# Substitutions in a minibinder against ClpS

Target, the ATP-dependent Clp protease adapter protein ClpS: MPQNKKSQKSDSGMGVDLLDKEKSKNKIQKPSKYQVIYYNDDFTPMDLVTISLCHFFHHSVEKATKITLDIHEKEKGIAGGPYSKEIADTKTLKVVQFFRRAGFPLLAKAEKVE

Starting binder, 69 residues: RLKELLKMLKNPKNYDRYEKIYDIFKDFPNDDDDDDDGDDDDEGFMSKEDFFRILETMKKFLEKMEKQQ

Modelled complex:
Amino acid sequence: MPQNKKSQKSDSGMGVDLLDKEKSKNKIQKPSKYQVIYYNDDFTPMDLVTISLCHFFHHSVEKATKITLDIHEKEKGIAGGPYSKEIADTKTLKVVQFFRRAGFPLLAKAEKVE
Amino acid sequence: RLKELLKMLKNPKNYDRYEKIYDIFKDFPNDDDDDDDGDDDDEGFMSKEDFFRILETMKKFLEKMEKQQ
């Protein structure tokens, strides 16, 4: 005679659990932010790198020039960000396609900002 | 390497290359996805004048930086 299944009135637990499940179902970690990194190479002209930074990432000429010099000195640098992953991937793809069309091997990557 | 970038910017042989490169830029508009109102200003492409003005501005900026060294 297992009785007491009378569940009484503690309906509260179920309501809270359902809300938590829906929140948990929609609870994705906050979207990660990404930055686009240019890597130095010995073939891509630095003036072209600078212009691409102005065009694709909207930097002033002065800032883009500083980024270009920094990439050359430190072997890589931040071209832009933070962005959503989708935006960073799109910008990276356009940059790489542009440089390949122009005949240069510049490497760019979207990397997570930690 | 500031001096090398200045040397490239002063070399007139590179200007033929710059025109070819500008023609390629026309196929890569800068796409802003950010609720851009889609007005028809020039943010989607770079004019040839802007392209060469960037080159000239870069040259002037590097000359100033070289003097501060």

The target site is mostly helical. It includes a stretch from P45 to H58, a neighbouring face from V61 to H72, and a patch formed by K94, Q97, F98, R101 and A102. The binder meets it with three helices and the long loop after helix 2.

Every structure and binding outcome described here is computed, not measured. Each mutant is built on and compared with the baseline, the best design up to that point.

## 1. Position 35

D to L at position 35 leaves predicted affinity about the same. In the binder's long loop, D35 has no steady partner, whereas L35 rests against target H58. The added contact brings no evident benefit, and D35 stays.

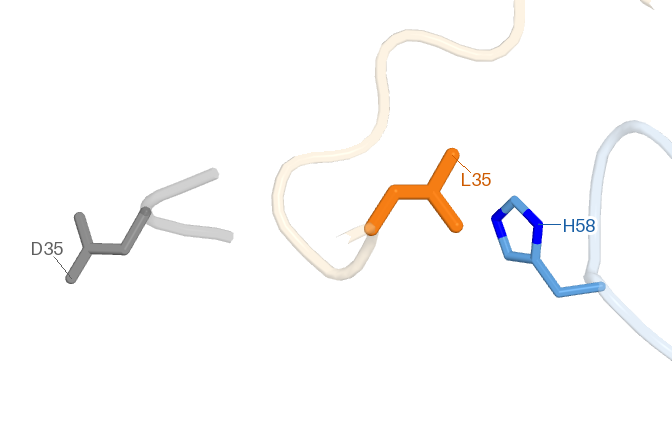
D to L at position 35 near target H58, with the old binder laid onto the new pose (old side chain gray, new one orange, target residues blue). Throughout, dashed lines are the polar contacts of just the one model drawn; the discussion ignores those that don't recur across predictions.

## 2. Position 57

With T to M at position 57, the modelled interaction is essentially unchanged. Both side chains reach from helix 3 to target V61, so the longer methionine finds no new partner. Binder R1 also lets go of target H72 without apparent cost. The baseline stands.

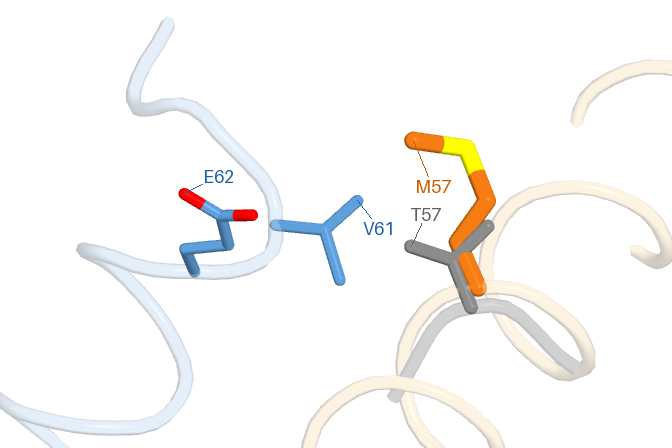
T to M at position 57, with target V61 and E62.

## 3. Positions 9, 46 and 58

This mutant combines L to K at position 9, M to F at position 46 and M to N at position 58, and it is predicted to bind worse. In helix 1, K9 only grazes target D47, as L9 does. The loop's F46 keeps target H55 but loses I51. In helix 3, M58 packs against target D47 and T50, while N58 hydrogen-bonds to these and to T65, still touching T50.

Polar bonds may be a poor trade for nonpolar packing here, but the substitutions cannot be judged separately. None is kept.

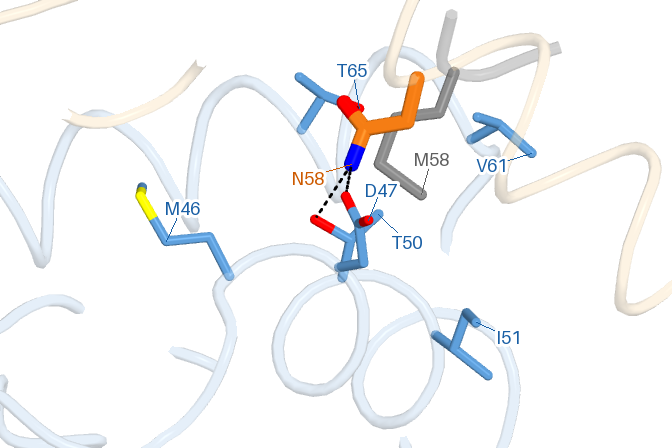
M to N at position 58, with target D47, T50, I51 and T65.

## 4. Position 32

D to N at position 32 performs about as well as the baseline in silico. The loop aspartate has no consistent target contact, and the neutral amide merely brushes target H58. Removing this charge seems to matter little, and D32 is retained.

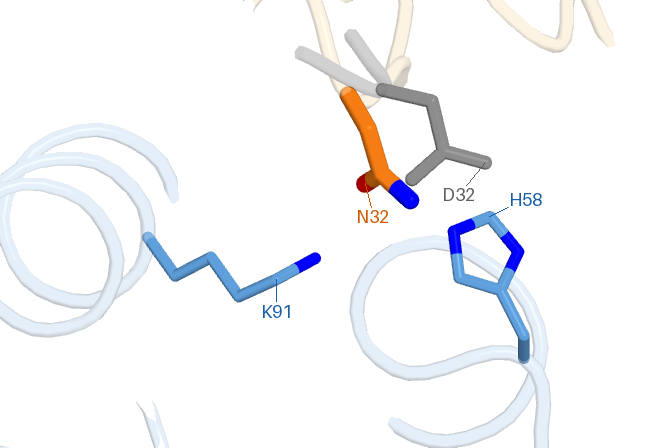
D to N at position 32, with target H58 and K91.

## 5. Position 32

By the model, D to E at position 32 makes the binder neither more nor less likely to bind. Unlike aspartate, the longer glutamate forms salt bridges with target K91 and K94. Such pairs on a flexible loop may gain little over contact with water. The substitution is not adopted.

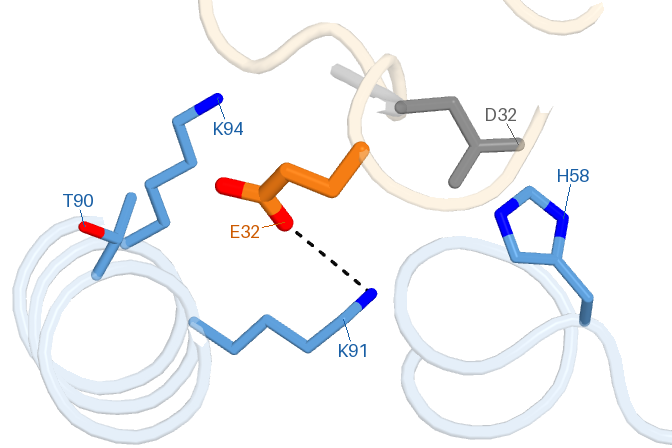
D to E at position 32, with target H58, K91 and K94.

## 6. Position 57

Predicted affinity holds roughly steady with T to D at position 57. Aspartate lies against target V61 just as threonine does, despite bringing a negative charge near target E62. The position appears tolerant of quite different chemistries, and the baseline is unchanged.

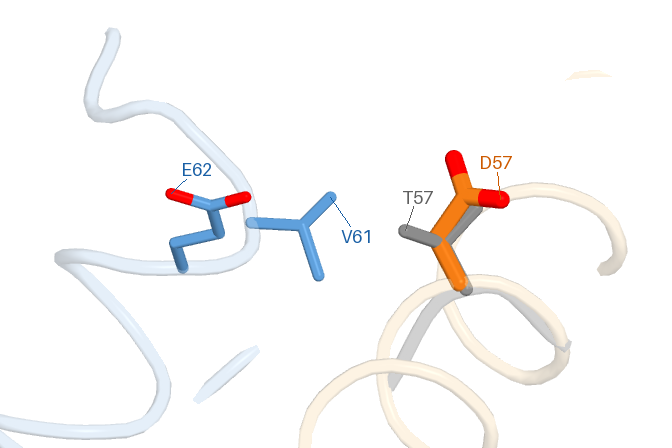
T to D at position 57, with target V61 and E62.

## 7. Position 61

F to M at position 61 weakens the modelled interaction. The binder's F61 ring, on helix 3, lies across target E62, T65 and K66, and methionine keeps E62 and T65 but loses K66. A broad ring probably covers the nonpolar parts of these side chains better than a slender, flexible chain can. F61 stays.

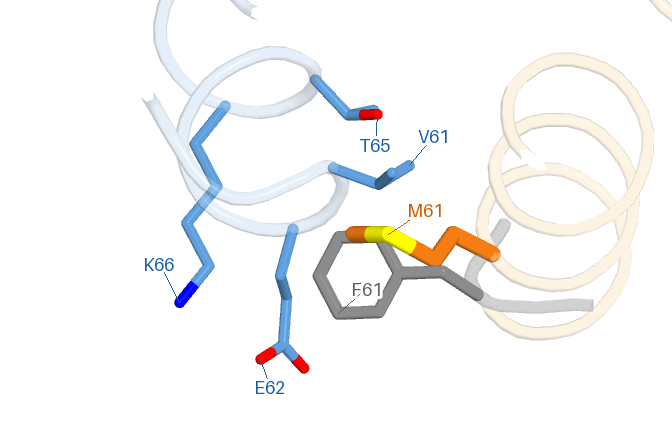
F to M at position 61, with target E62, T65 and K66.

## 8. Position 9

The mutant with L to A at position 9 is less likely to bind, by the model. Both residues only skim target D47, so direct contacts do not explain the result. Elsewhere, binder L5 loses target D47 and binder F25 loses target L48, suggesting that leucine's bulk may help position its neighbours. Alanine is dropped.

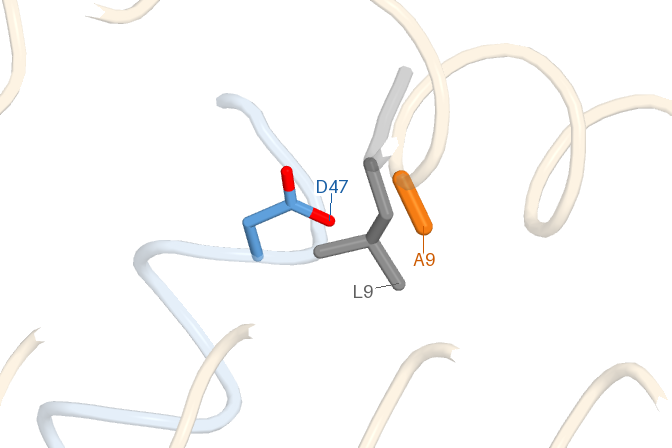
L to A at position 9, with target D47.

## 9. Positions 28, 51 and 62

Together, F to R at position 28, F to M at position 51 and L to E at position 62 make predicted affinity far lower. The model cannot place this mutant reliably, so its contacts are unknown.

In the baseline, the loop's F28 sits among target F56, Q97, F98 and R101. On helix 3, F51 touches target I51 and L62 touches target T65. An arginine beside target R101 could be repelled, and all the substitutions alter nonpolar packing, but no single cause is established. All are discarded.

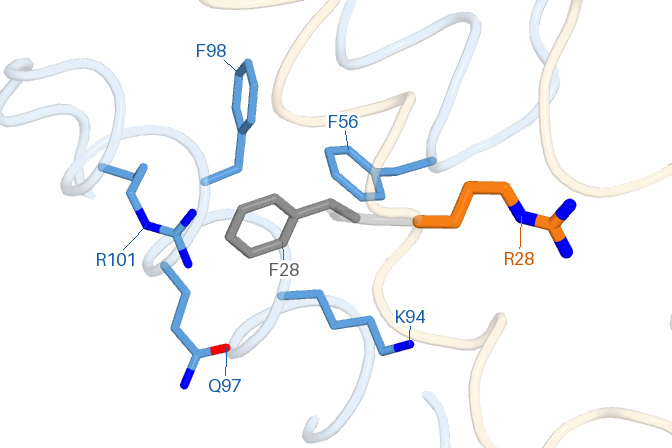
F to R at position 28, laid onto the baseline's pose, with target F56, Q97, F98 and R101.

## 10. Positions 31, 55 and 57

A mutant carrying D to S at position 31, L to V at position 55 and T to F at position 57 underperforms in silico. The loop's D31 forms a salt bridge with target K94, which serine hardly reaches. On helix 3, L55 touches target I51, while V55 touches D47 instead. F57 extends threonine's contact with target V61 to E62 and T65.

The lost charge pair or the smaller side chain at 55 could be responsible, but the binder also shifts on the target, obscuring the cause. The baseline remains.

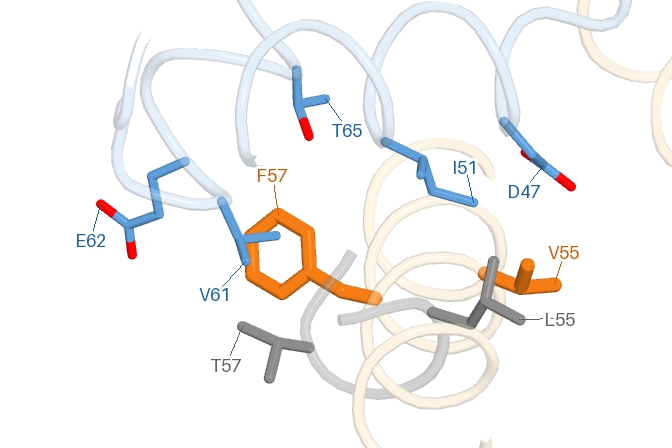
T to F at position 57 and L to V at position 55, with target D47, I51, V61, E62 and T65.

## 11. Positions 25, 28 and 55

The modelled interaction gets weaker with F to Y at position 25, F to L at position 28 and L to F at position 55. In helix 2, F25 packs against target L48, I51, H55 and F98. Tyrosine hydrogen-bonds to H55 and keeps F98, but gives up L48 and I51. L28 loses target F56 and the backbone hydrogen bond that F28 makes to H55. Binder F55 adds target D47 to its I51 contact.

Poorer filling at 28 or a hydroxyl in largely nonpolar surroundings at 25 may contribute, though neither is isolated. Nothing carries forward.

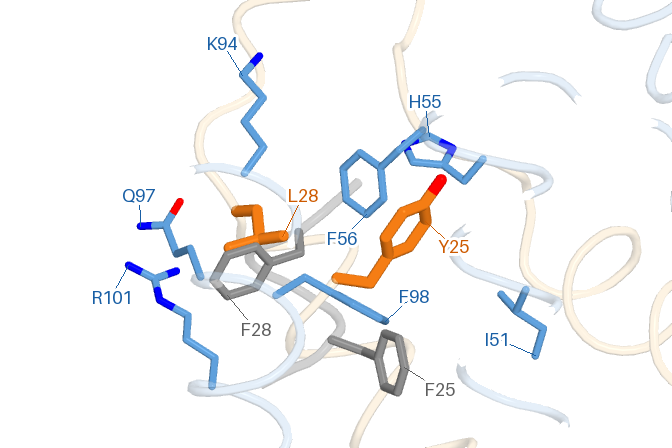
F to L at position 28 and F to Y at position 25, with target I51, H55, F56, F98 and R101.

## 12. Positions 24, 25 and 57

Combining I to L at position 24, F to L at position 25 and T to K at position 57 gives a mutant that is predicted to bind better. L24, in helix 2, keeps isoleucine's partners, target F98, R101 and A102. L25 retains target H55 and F98 but loses L48 and I51, and K57 rests on target V61 as threonine does.

The contacts offer no clear explanation. Leucine generally favors helices more than isoleucine, and lysine more than threonine, which may help, but credit belongs to the set. This mutant becomes the baseline.

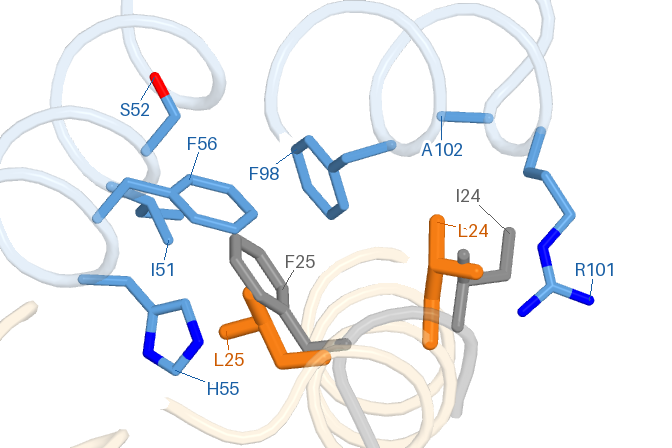
F to L at position 25 and I to L at position 24, with target H55, F98, R101 and A102.

## 13. Position 55

L to Y at position 55 makes no appreciable difference to predicted affinity. Tyrosine keeps leucine's contact with target I51 and adds packing and a hydrogen bond to target D47. Meanwhile, binder Y18 loses those same interactions with D47, so one tyrosine seems simply to replace the other. L55 is retained.

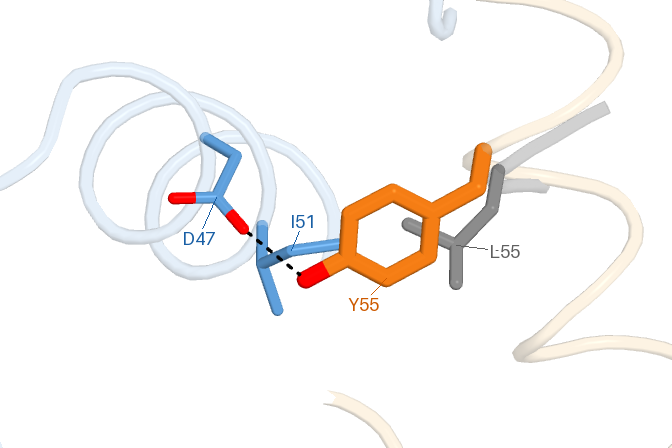
L to Y at position 55, with target D47 and I51.

## 14. Position 30

The mutant with N to E at position 30 is on a par with the baseline in silico. The loop asparagine hydrogen-bonds to target H58 and the backbone of target H55. Glutamate gives up these bonds, still touches H58, and gains contact with target F56 and a salt bridge to K91. The exchange appears even, and N30 stays.

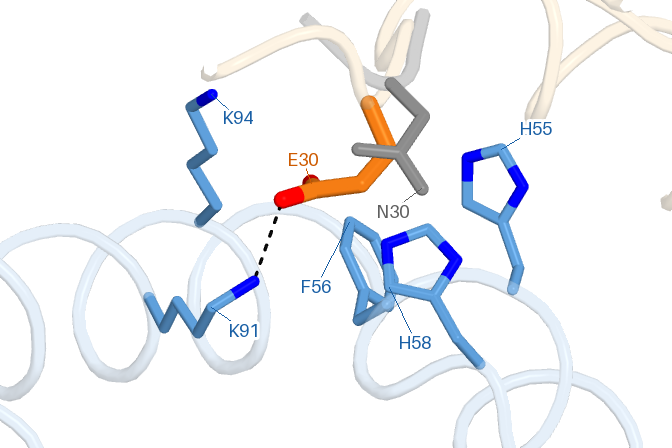
N to E at position 30, with target H55, F56, H58 and K91.

## 15. Position 1

R to S at position 1 makes the binder far more likely to bind, by the model. At the N terminus, arginine packs against target H72 and hydrogen-bonds to it, whereas serine bonds to H72 through its own backbone.

That small difference does not account for so large an effect. Serine may suit the start of helix 1 better, since it often caps helices and a positive side chain there opposes the helix dipole. S1 joins the baseline.

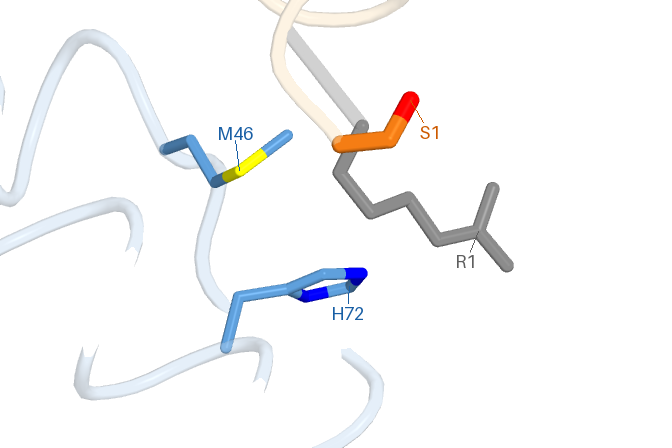
R to S at position 1, with target M46 and H72.

## 16. Position 9

Predicted affinity is higher with L to F at position 9. Leucine has no steady target contact in this baseline, while the larger ring packs against target D47. Binder M58 also gains target C54, although binder I54 loses target V61 and binder M65 loses target L69. Along with the alanine mutant, this suggests that nonpolar bulk at 9 helps fill the space beside D47. F9 is carried forward.

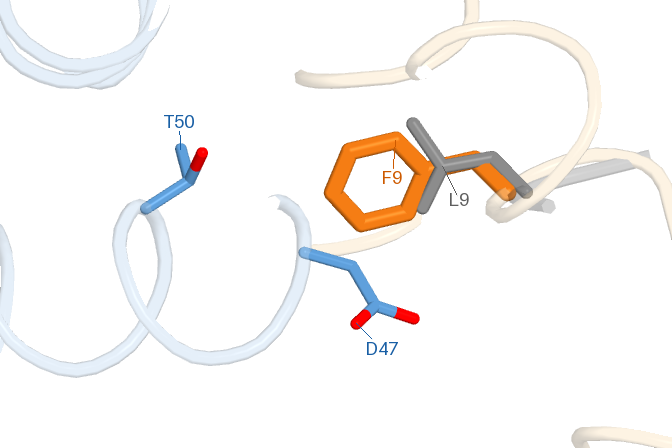
L to F at position 9, with target D47 and T50.

## 17. Positions 17, 30 and 61

With R to H at position 17, N to H at position 30 and F to T at position 61, the binder is predicted to bind far worse. In helix 2, R17's salt bridge to target D47 gives way to a hydrogen bond from histidine. H30 touches target H55 and H58 but lacks asparagine's bond to the H55 backbone. Binder T61 touches target V61 and E62, losing the ring's hold on T65 and K66.

The methionine mutant at 61 makes loss of the ring a plausible contributor, though its share is unknown. The substitutions are set aside.

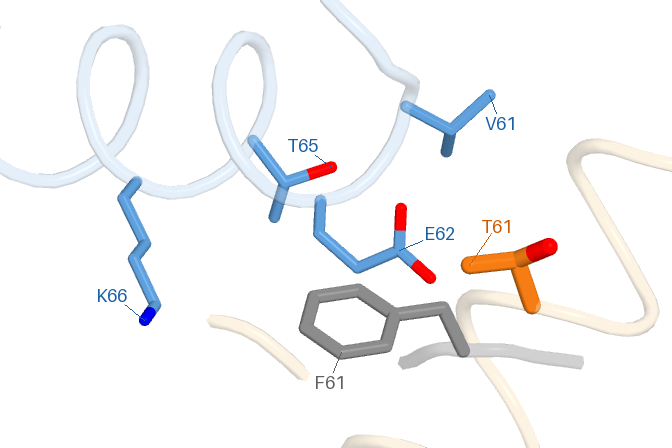
F to T at position 61, with target V61, E62, T65 and K66.

## 18. Positions 8, 24 and 29

M to E at position 8, L to Y at position 24 and P to V at position 29 together make the modelled interaction much weaker. In helix 1, M8 packs against target P45 and D47, while glutamate makes no steady contact, perhaps repelled by D47. Y24 keeps target R101 and A102 and hydrogen-bonds to the R101 backbone, but loses F98. The loop's P29 grazes target H55 and K94, and valine has no lasting partner.

The binder shifts, and its R17 loses the salt bridge to target D47. Any of the substitutions could contribute, and none is kept.

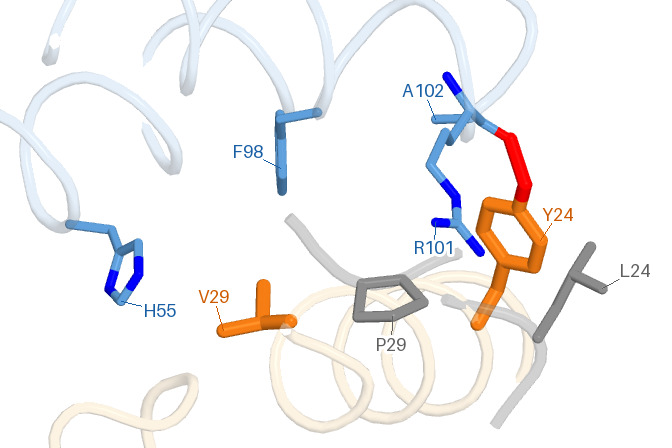
L to Y at position 24 and P to V at position 29, with the old binder laid onto the new pose beside target H55, F98, R101 and A102.

## What the predictions favor

The best design is mutant 16, which carries S1, F9, L24, L25 and K57. It has a confidently modelled interface and is predicted to bind far better than the starting binder.

Final sequence: SLKELLKMFKNPKNYDRYEKIYDLLKDFPNDDDDDDDGDDDDEGFMSKEDFFRILEKMKKFLEKMEKQQ

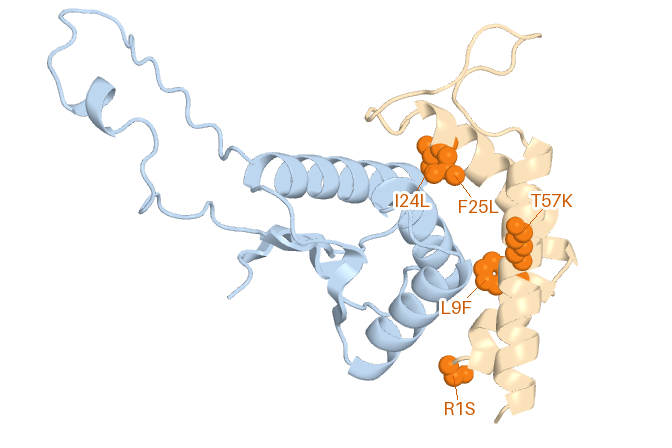
The final complex, with the target pale blue, the binder pale orange and side chains that differ from the start as orange spheres.

The predictions favor nonpolar packing around target D47 and I51, accompanied by polar partners for D47. Binder L5, M8 and F9 pack against D47, R17 forms a salt bridge with it and Y18 donates a hydrogen bond. Binder I21, F51, L55 and M58 cover target I51.

Binder L24, L25 and F28 engage the patch around target F98, and F61 spans target E62, T65 and K66. Single substitutions support phenylalanine at binder positions 9 and 61 and serine over arginine at position 1. Evidence for the leucines at 24 and 25 and the ring at 28 comes only from combined substitutions.

Binder positions 30, 32, 35 and 57 tolerate the single substitutions tried, and new loop contacts alone bring no predicted gain. The model argues against shrinking position 9 or replacing the ring at 61. More tentatively, it discourages charged or polar replacements for binder M8, F28, M58 and L62, and giving up the salt bridges made by binder R17 and D31.